Engineer: The target is a bacterial DUF3577 domain-containing protein: MNDESKYFDLHTTGVGYLQRVQEVEPEDGSPYLSVTIAALRGRSGAVQYTHFECAVIGSKAQATVRELQCAVEGKLKVLIGFTISNLAAETFAYEGGELNGQRAVRLNGRLLRISYAKVDGQPFVTQ

The starting nanobody, numbered sequentially along its chain, is: DVQLQASGGGSVQAGGSLRLSCVASQNLSRFGLVGWYRQVPGSQRERVALILSRNAFYAGSVEGRFTISRDNAKNSIYLQMNNLKPEDSAVYYCRAFSKNMYWGQGTQVTVSS

Structure prediction before any mutation:
């Protein structure tokens, strides 16, 4: 979905690692490409991470994520400069596993742009 | 399922060149990530070069001297090694990845001073 005219300009920018790429096929919507971004925060010597779960919206961003997918699956460090829109917190409860029933917070957003990418510290050039 | 066969190793004096080849038994195009690794006895395999999509990535120690390429029509991955140094001596392995990881058998490169 690339209908940016329907969204307010609540943008979040930063740098983070791609950790997961998957196609999501919801029952009541169109399929979309989803990513997990571990965004870097805090001091450079004591890095902390904030995880964003994003639908990939921009067509160039989608192409770039698809090019990087094998690197993510192959356990290479994929770092991106990102622009996320419409960031929101959502509470949920785990279903199954050791944490079944426990409440947690998920940060959801819309990945609009990837301004640059690196694979294991080396620049990745998109086409 | 897919077999990778590496070749082209050998002995060469420092400053020389070698070209390694790796032939896949079928359908190299299905692998989005291909590369070359090397290993000296007693060490872990280290990455030498990778191709991801249309991008090539190199270990710092070989950048400017080595060139990786792939030819999907020939199901082949290549490593052109120029200006070889004794520290490049190792067994070289090709690798291909999609959902599963496949390794070639190694080919020995020996560089004498």
């Amino acid at each position: 979905m690339n209908d940016e005219s329907k969204y307010f300009d609540l943008h979040t920018t930063g740098v983070g690692y791609l950790q997961r790429v998957q196609e999501v096929e919801p029952e009541d919507g169109s399929p979309y490409l989803s990513v997990t971004i571990a965004a870097l925060r805090g001091r450079s010597g004591a890095v902390q991470y904030t995880h964003f779960e994003c639908a990939v919206i921009g067509s160039k961003a989608q192409a770039t994520v698809r090019e990087l997918q094998c690197a993510v699956e192959g356990k290479l460090k994929v770092l991106i400069g990102f622009t996320i829109s419409n960031l929101a917190a959502e509470t949920f409860a785990y279903e199954g596993g050791e944490l079944n029933g426990q409440r947690a917070v998920r940060l959801n957003g819309r990945l609009l742009r990837i301004s640059y990418a690196k694979v294991d510290g080396q620049p990745f050039v998109t086409q | 399922d897919v077999q990778l066969q590496a070749s082209g190793g050998g002995s060469v004096q420092a400053g020389g060149s070698l070209r390694l080849s790796c032939v896949a038994s079928q359908n190299l195009s299905r692998f989005g990530l291909v590369g070359w690794y090397r290993q000296v006895p007693g060490s872990q395999r280290e990455r030498v070069a990778l191709i991801l999509s249309r991008n090539a990535f190199y270990a710092g120690s070989v950048e400017g001297r080595f060139t990786i390429s792939r030819d999907n029509a020939k199901n082949s991955i290549y490593l052109q090694m120029n200006n070889l140094k004794p520290e490049d001596s190792a067994v070289y392995y090709c690798r291909a990845f999609s959902k599963n990881m496949y390794w070639g058998q190694g080919t020995q490169v020996t560089v004498s001073s």

Analyst: All structures and binding outcomes here are computational estimates, and none has been measured.

Engineer: What does N55Q+S98G do to the binder?

Analyst: N55, in CDR2, rests against target F124 and V125 and hydrogen-bonds to the V125 backbone, while S98, in CDR3, grazes target E73. The variant is expected to be a weaker binder. Q55 keeps the same contacts and G98 brushes target C70 and E73, so the contacts don't explain the loss. Glycine may loosen CDR3.

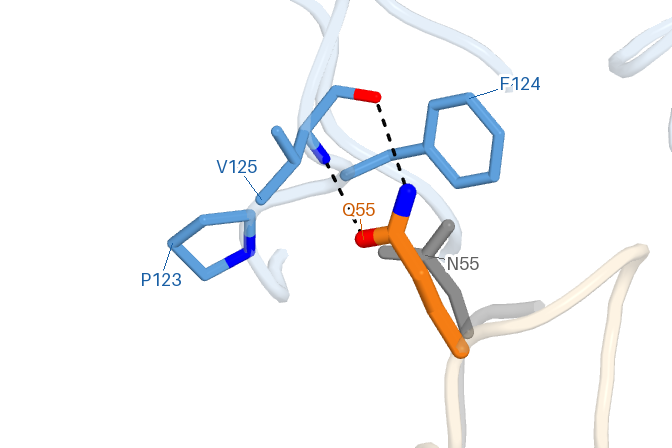
N55Q beside target P123, F124 and V125, with the old side chain gray, the new one orange and target residues blue. Dashes in these pictures mark polar contacts in a single prediction; the discussion ignores those that don't recur across predictions.

Engineer: Back on the starting design, what about L33N+N55R?

Analyst: L33, in CDR1, lies against target L76, and N55 holds target F124 and V125. The pair is predicted to weaken binding greatly. No reliable pose emerges. Losing a hydrophobic contact or adding a long, charged side chain could each be responsible.

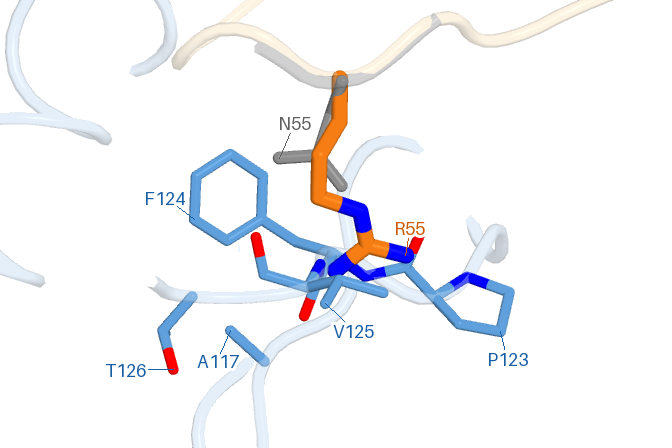
N55R laid onto the earlier design's pose, near target F124, V125 and T126.

Engineer: And G32D+L52R+F57N?

Analyst: G32, in CDR1, skims target C70. In CDR2, L52 meets target L68, A71 and F124, and F57 meets target V119, Q122 and F124. A far weaker binder is expected. Its placement is uncertain, but charged and polar groups probably suit this largely hydrophobic patch poorly.

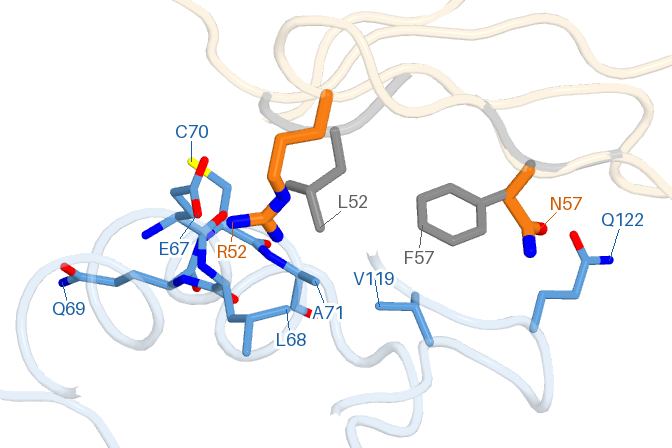
L52R and F57N laid onto the earlier design's pose, near target L68, A71, V119 and Q122.

Engineer: How does N55Q+F97Q+N100R fare?

Analyst: N55 sits on target F124 and V125. In CDR3, F97 touches target E73 and G74, while N100 has no lasting contact. This variant is predicted to strengthen binding and becomes the running best. Q55 preserves its contacts, Q97 meets target C70 and G74, and binder R95 gains a hydrogen bond to the G74 backbone. Target V119 now touches binder L52 instead of F57. The new bond may help, though no single replacement can take the credit.

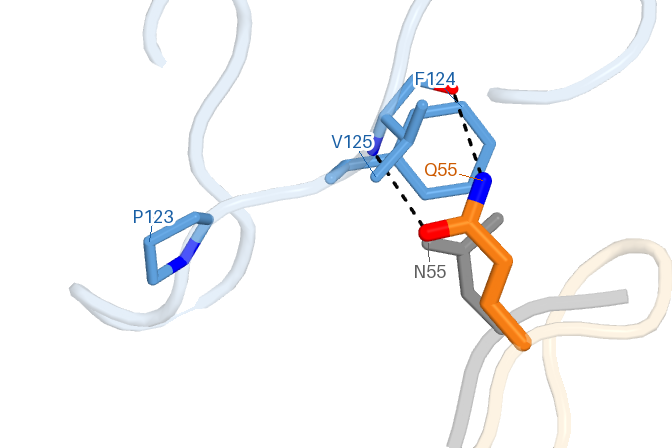
N55Q with target P123, F124 and V125.

Engineer: With those three carried forward, what does M101G do?

Analyst: M101, in CDR3, makes no stable contact with the target. The variant is expected to be a stronger binder, so the replacement stays. G101 makes no stable contact either, but binder R95 now also packs against target G74. Removing the side chain perhaps lets the loop settle closer.

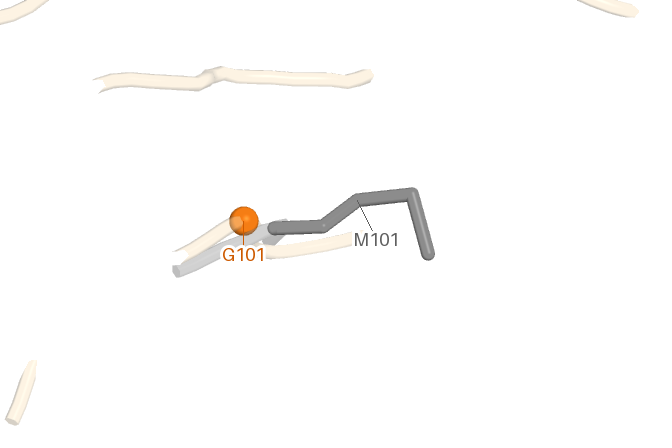
M101G, with no target residue close enough to be drawn.

Engineer: What happens with S53N+Q55I?

Analyst: S53, in CDR2, hydrogen-bonds to target E67 and touches both it and target F124. Q55 lies on target F124 and V125, bonding to the latter's backbone. Binding is predicted to weaken sharply. There is no dependable pose, but isoleucine's side chain cannot hydrogen-bond, and asparagine may fit poorly in serine's space.

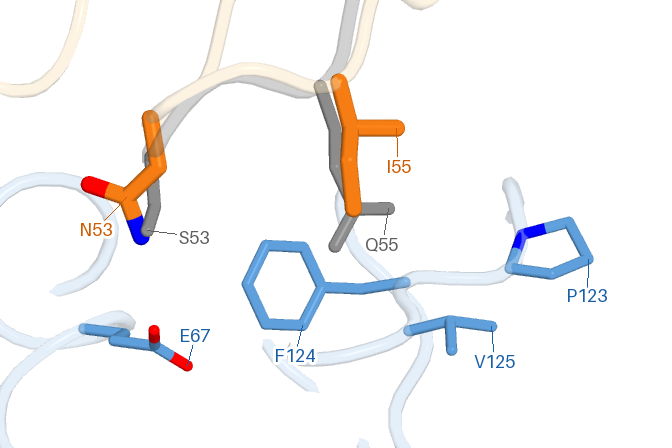
Q55I and S53N near target E67, F124 and V125.

Engineer: And L52A+R95N?

Analyst: L52 nestles among target A71, V119 and F124, while R95, in CDR3, bonds to the backbone of target G74. This is expected to be a much weaker binder. It cannot be placed with confidence. Both side chains shrink, plausibly leaving a hydrophobic gap and putting the backbone bond out of reach.

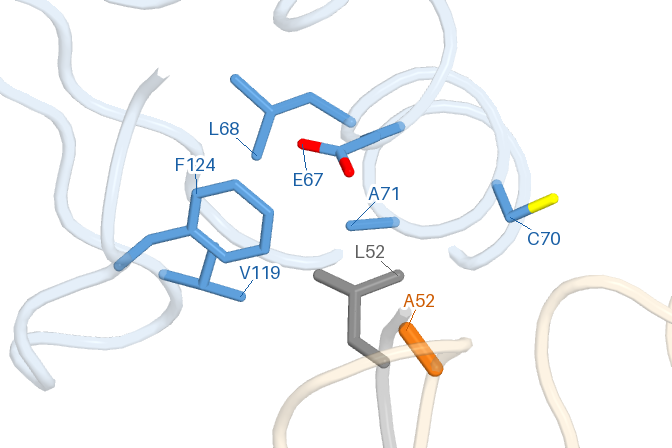
L52A among target A71, V119 and F124.

Engineer: What about L50P+F57V+Y58W, all in CDR2?

Analyst: L50 touches target L76, F57 lies against target Q122 and F124, and Y58 bonds to Q122 through its own backbone. Together the replacements are predicted to weaken binding severely. Without a trustworthy pose the cause is unclear, though proline could distort the strand leading into the loop.

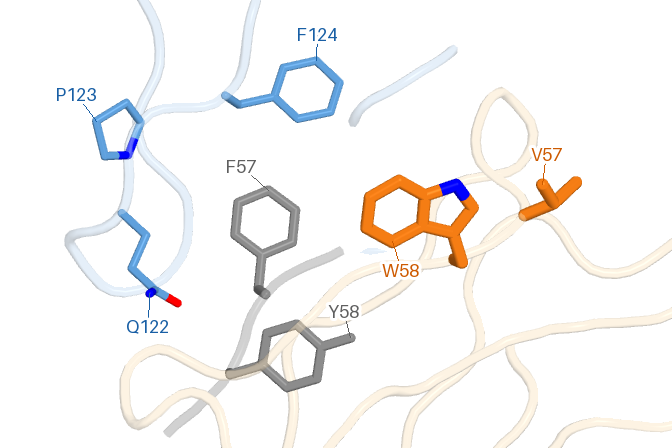
F57V and Y58W laid onto the earlier design's pose, beside target Q122, P123 and F124.

Engineer: How does R54G+F57L compare with the running best?

Analyst: R54, in CDR2, has no steady partner at this stage, and F57 rests on target Q122 and F124. A stronger binder is expected, and both replacements carry forward. L57 touches target V119 instead. Binder S53 leaves target F124 and shifts its hydrogen bond to the backbone of target E67. Leucine may fit the hydrophobic patch better, or glycine may ease the loop's turn; their effects aren't separated.

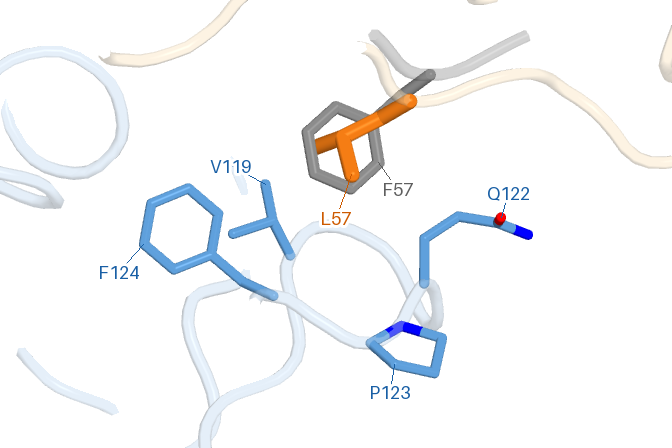
F57L with target V119, Q122 and F124.

Engineer: From there, what does L52Y+R95N do?

Analyst: L52 still contacts target A71, V119 and F124, and R95 holds the backbone of target G74. The pair is predicted to weaken binding greatly. No convincing pose results. Tyrosine may crowd the patch, and asparagine may be too short to keep arginine's bond.

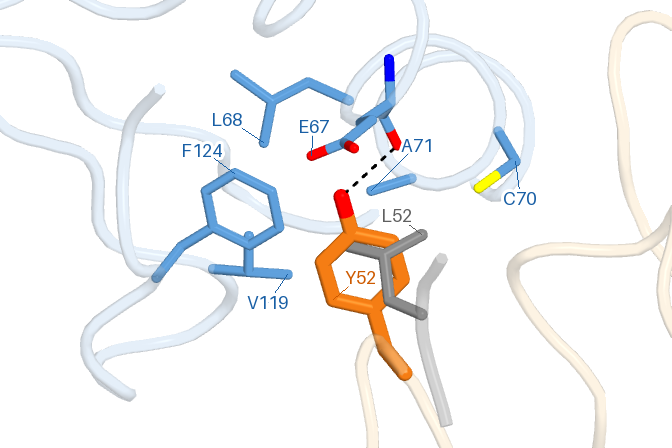
L52Y near target A71, V119 and F124.

Engineer: And L52M+Y58R?

Analyst: L52 has those same three partners, while Y58 now only grazes target Q122. The variant is expected to be a far weaker binder. Yet M52 keeps leucine's contacts and adds target L68 and C70, and the R58 backbone bonds to target Q122. Binder S53 does lose its bond to the backbone of target E67, perhaps reflecting a displaced loop, but the contacts don't readily explain so large a drop.

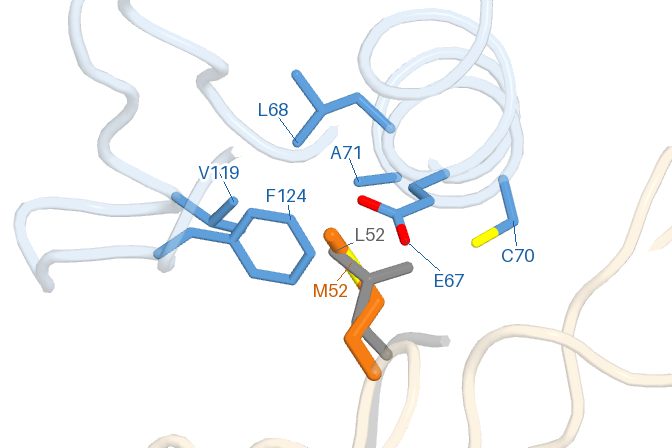
L52M among target L68, C70, A71, V119 and F124.

Engineer: What comes of S53M+Q55V?

Analyst: S53 bonds to the target backbone at E67, and Q55 does so at V125. Replacing both is predicted to weaken binding substantially. M53 still touches target E67, and V55 meets target F124 and Q127, but both hydrogen bonds disappear. Nonpolar contact apparently cannot make up for them.

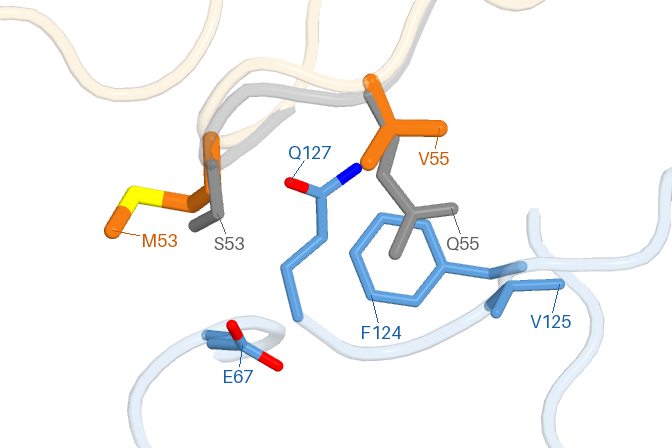
Q55V and S53M with target E67, F124, V125 and Q127.

Engineer: What about R30S?

Analyst: R30, in CDR1, has no persistent contact with the target. Predicted binding is essentially unchanged, so the running best keeps arginine. Serine finds no steady partner either, which probably explains why size and charge matter little here.

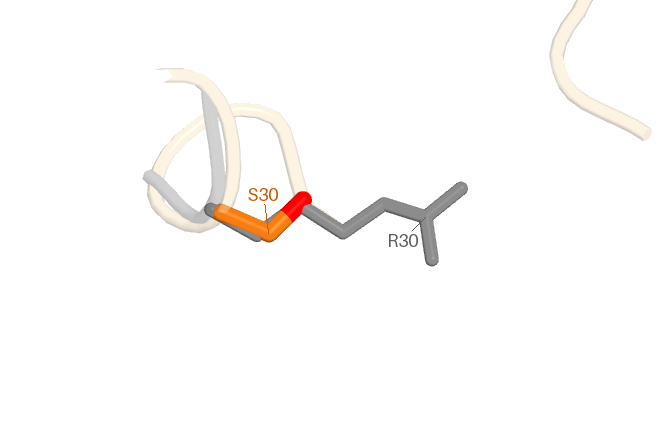
R30S, with no target residue near enough to show.

Engineer: And S53N on its own?

Analyst: S53 sits against target E67 and bonds to its backbone. The variant is expected to be a weaker binder. N53 retains both interactions, so the contacts don't account for the difference. The larger amide may simply fit less comfortably against the target's helix.

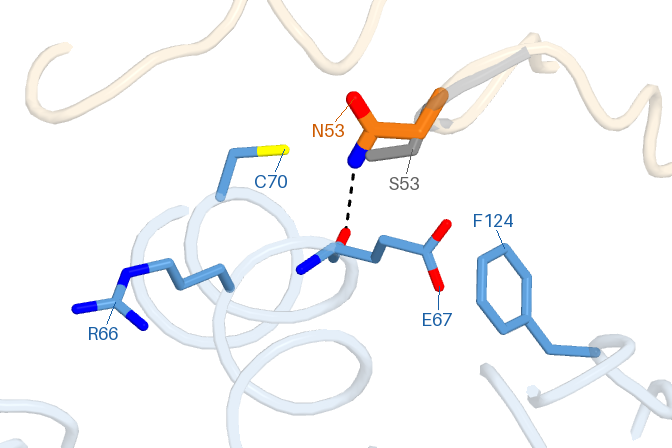
S53N beside target R66, E67, C70 and F124.

Engineer: How does L52Y+Q55F+S98M fare?

Analyst: L52 meets target A71, V119 and F124, Q55 holds target F124 and V125, and S98 brushes target C70 and E73. Much weaker binding is predicted. The pose is unresolved. Two aromatic rings could overcrowd the surface around target F124, and phenylalanine cannot supply glutamine's hydrogen bond.

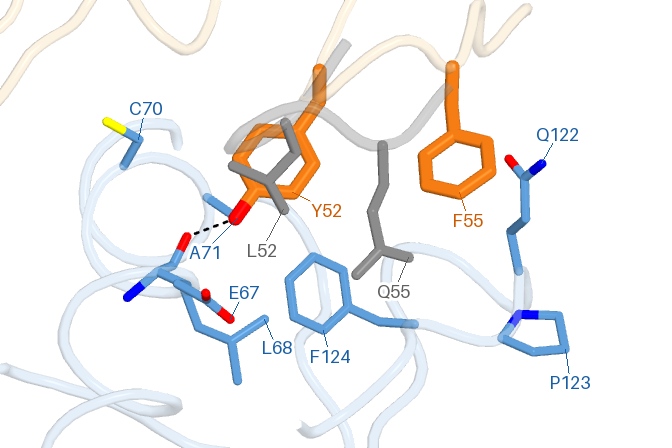
L52Y and Q55F near target A71, Q122, P123 and F124.

Engineer: What does L52W do alone?

Analyst: It replaces the leucine lying among target A71, V119 and F124, and is predicted to weaken binding drastically. No reliable pose remains. Since tryptophan is also hydrophobic, excess bulk or the ring's shape is the likely problem.

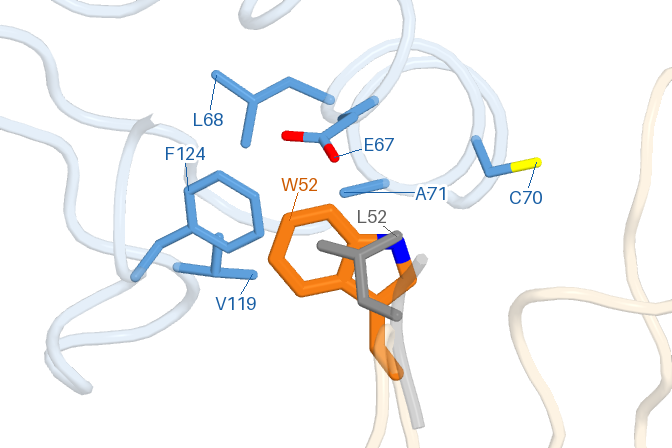
L52W with target L68, A71, V119 and F124.

Engineer: Which design comes out best overall?

Analyst: The one carrying R54G+N55Q+F57L+F97Q+N100R+M101G. Its interface is confidently predicted, and it is expected to be a far stronger binder than the start. Its sequence is: DVQLQASGGGSVQAGGSLRLSCVASQNLSRFGLVGWYRQVPGSQRERVALILSGQALYAGSVEGRFTISRDNAKNSIYLQMNNLKPEDSAVYYCRAQSKRGYWGQGTQVTVSS

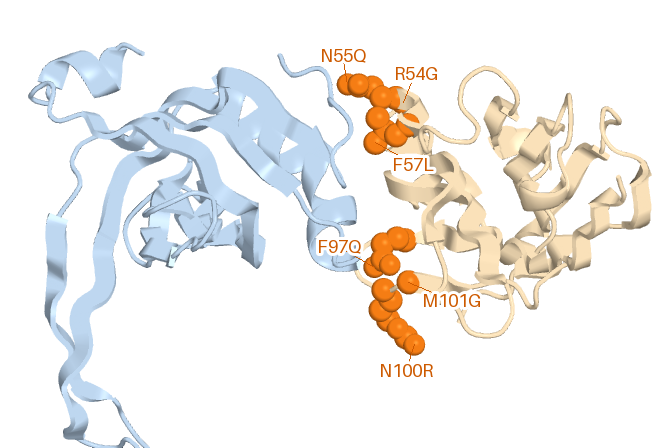
The final complex, with the target pale blue, the binder pale orange and side chains that differ from the start as orange spheres.

Engineer: So what does this target want from a binder?

Analyst: The predictions favor medium-sized hydrophobic side chains flanked by hydrogen bonds to the target's backbone. Binder L52 covers target A71, V119 and F124, binder L57 joins it on V119, and binder L33 meets target C70 and L76. For the backbone bonds, they favor a small serine at 53 facing target E67, an amide at 55 facing target V125, and a long arginine at 95 reaching target G74. Binder Q97 also touches G74, and framework R47 forms a salt bridge with target D120. Glycine at 101 is favored despite having no steady contact.

They disfavor tryptophan at 52 and asparagine at 53, each tried alone. Every other replacement of L52, nonpolar residues at 55 and asparagine at 95 also look worth avoiding, although that evidence comes only from combined replacements.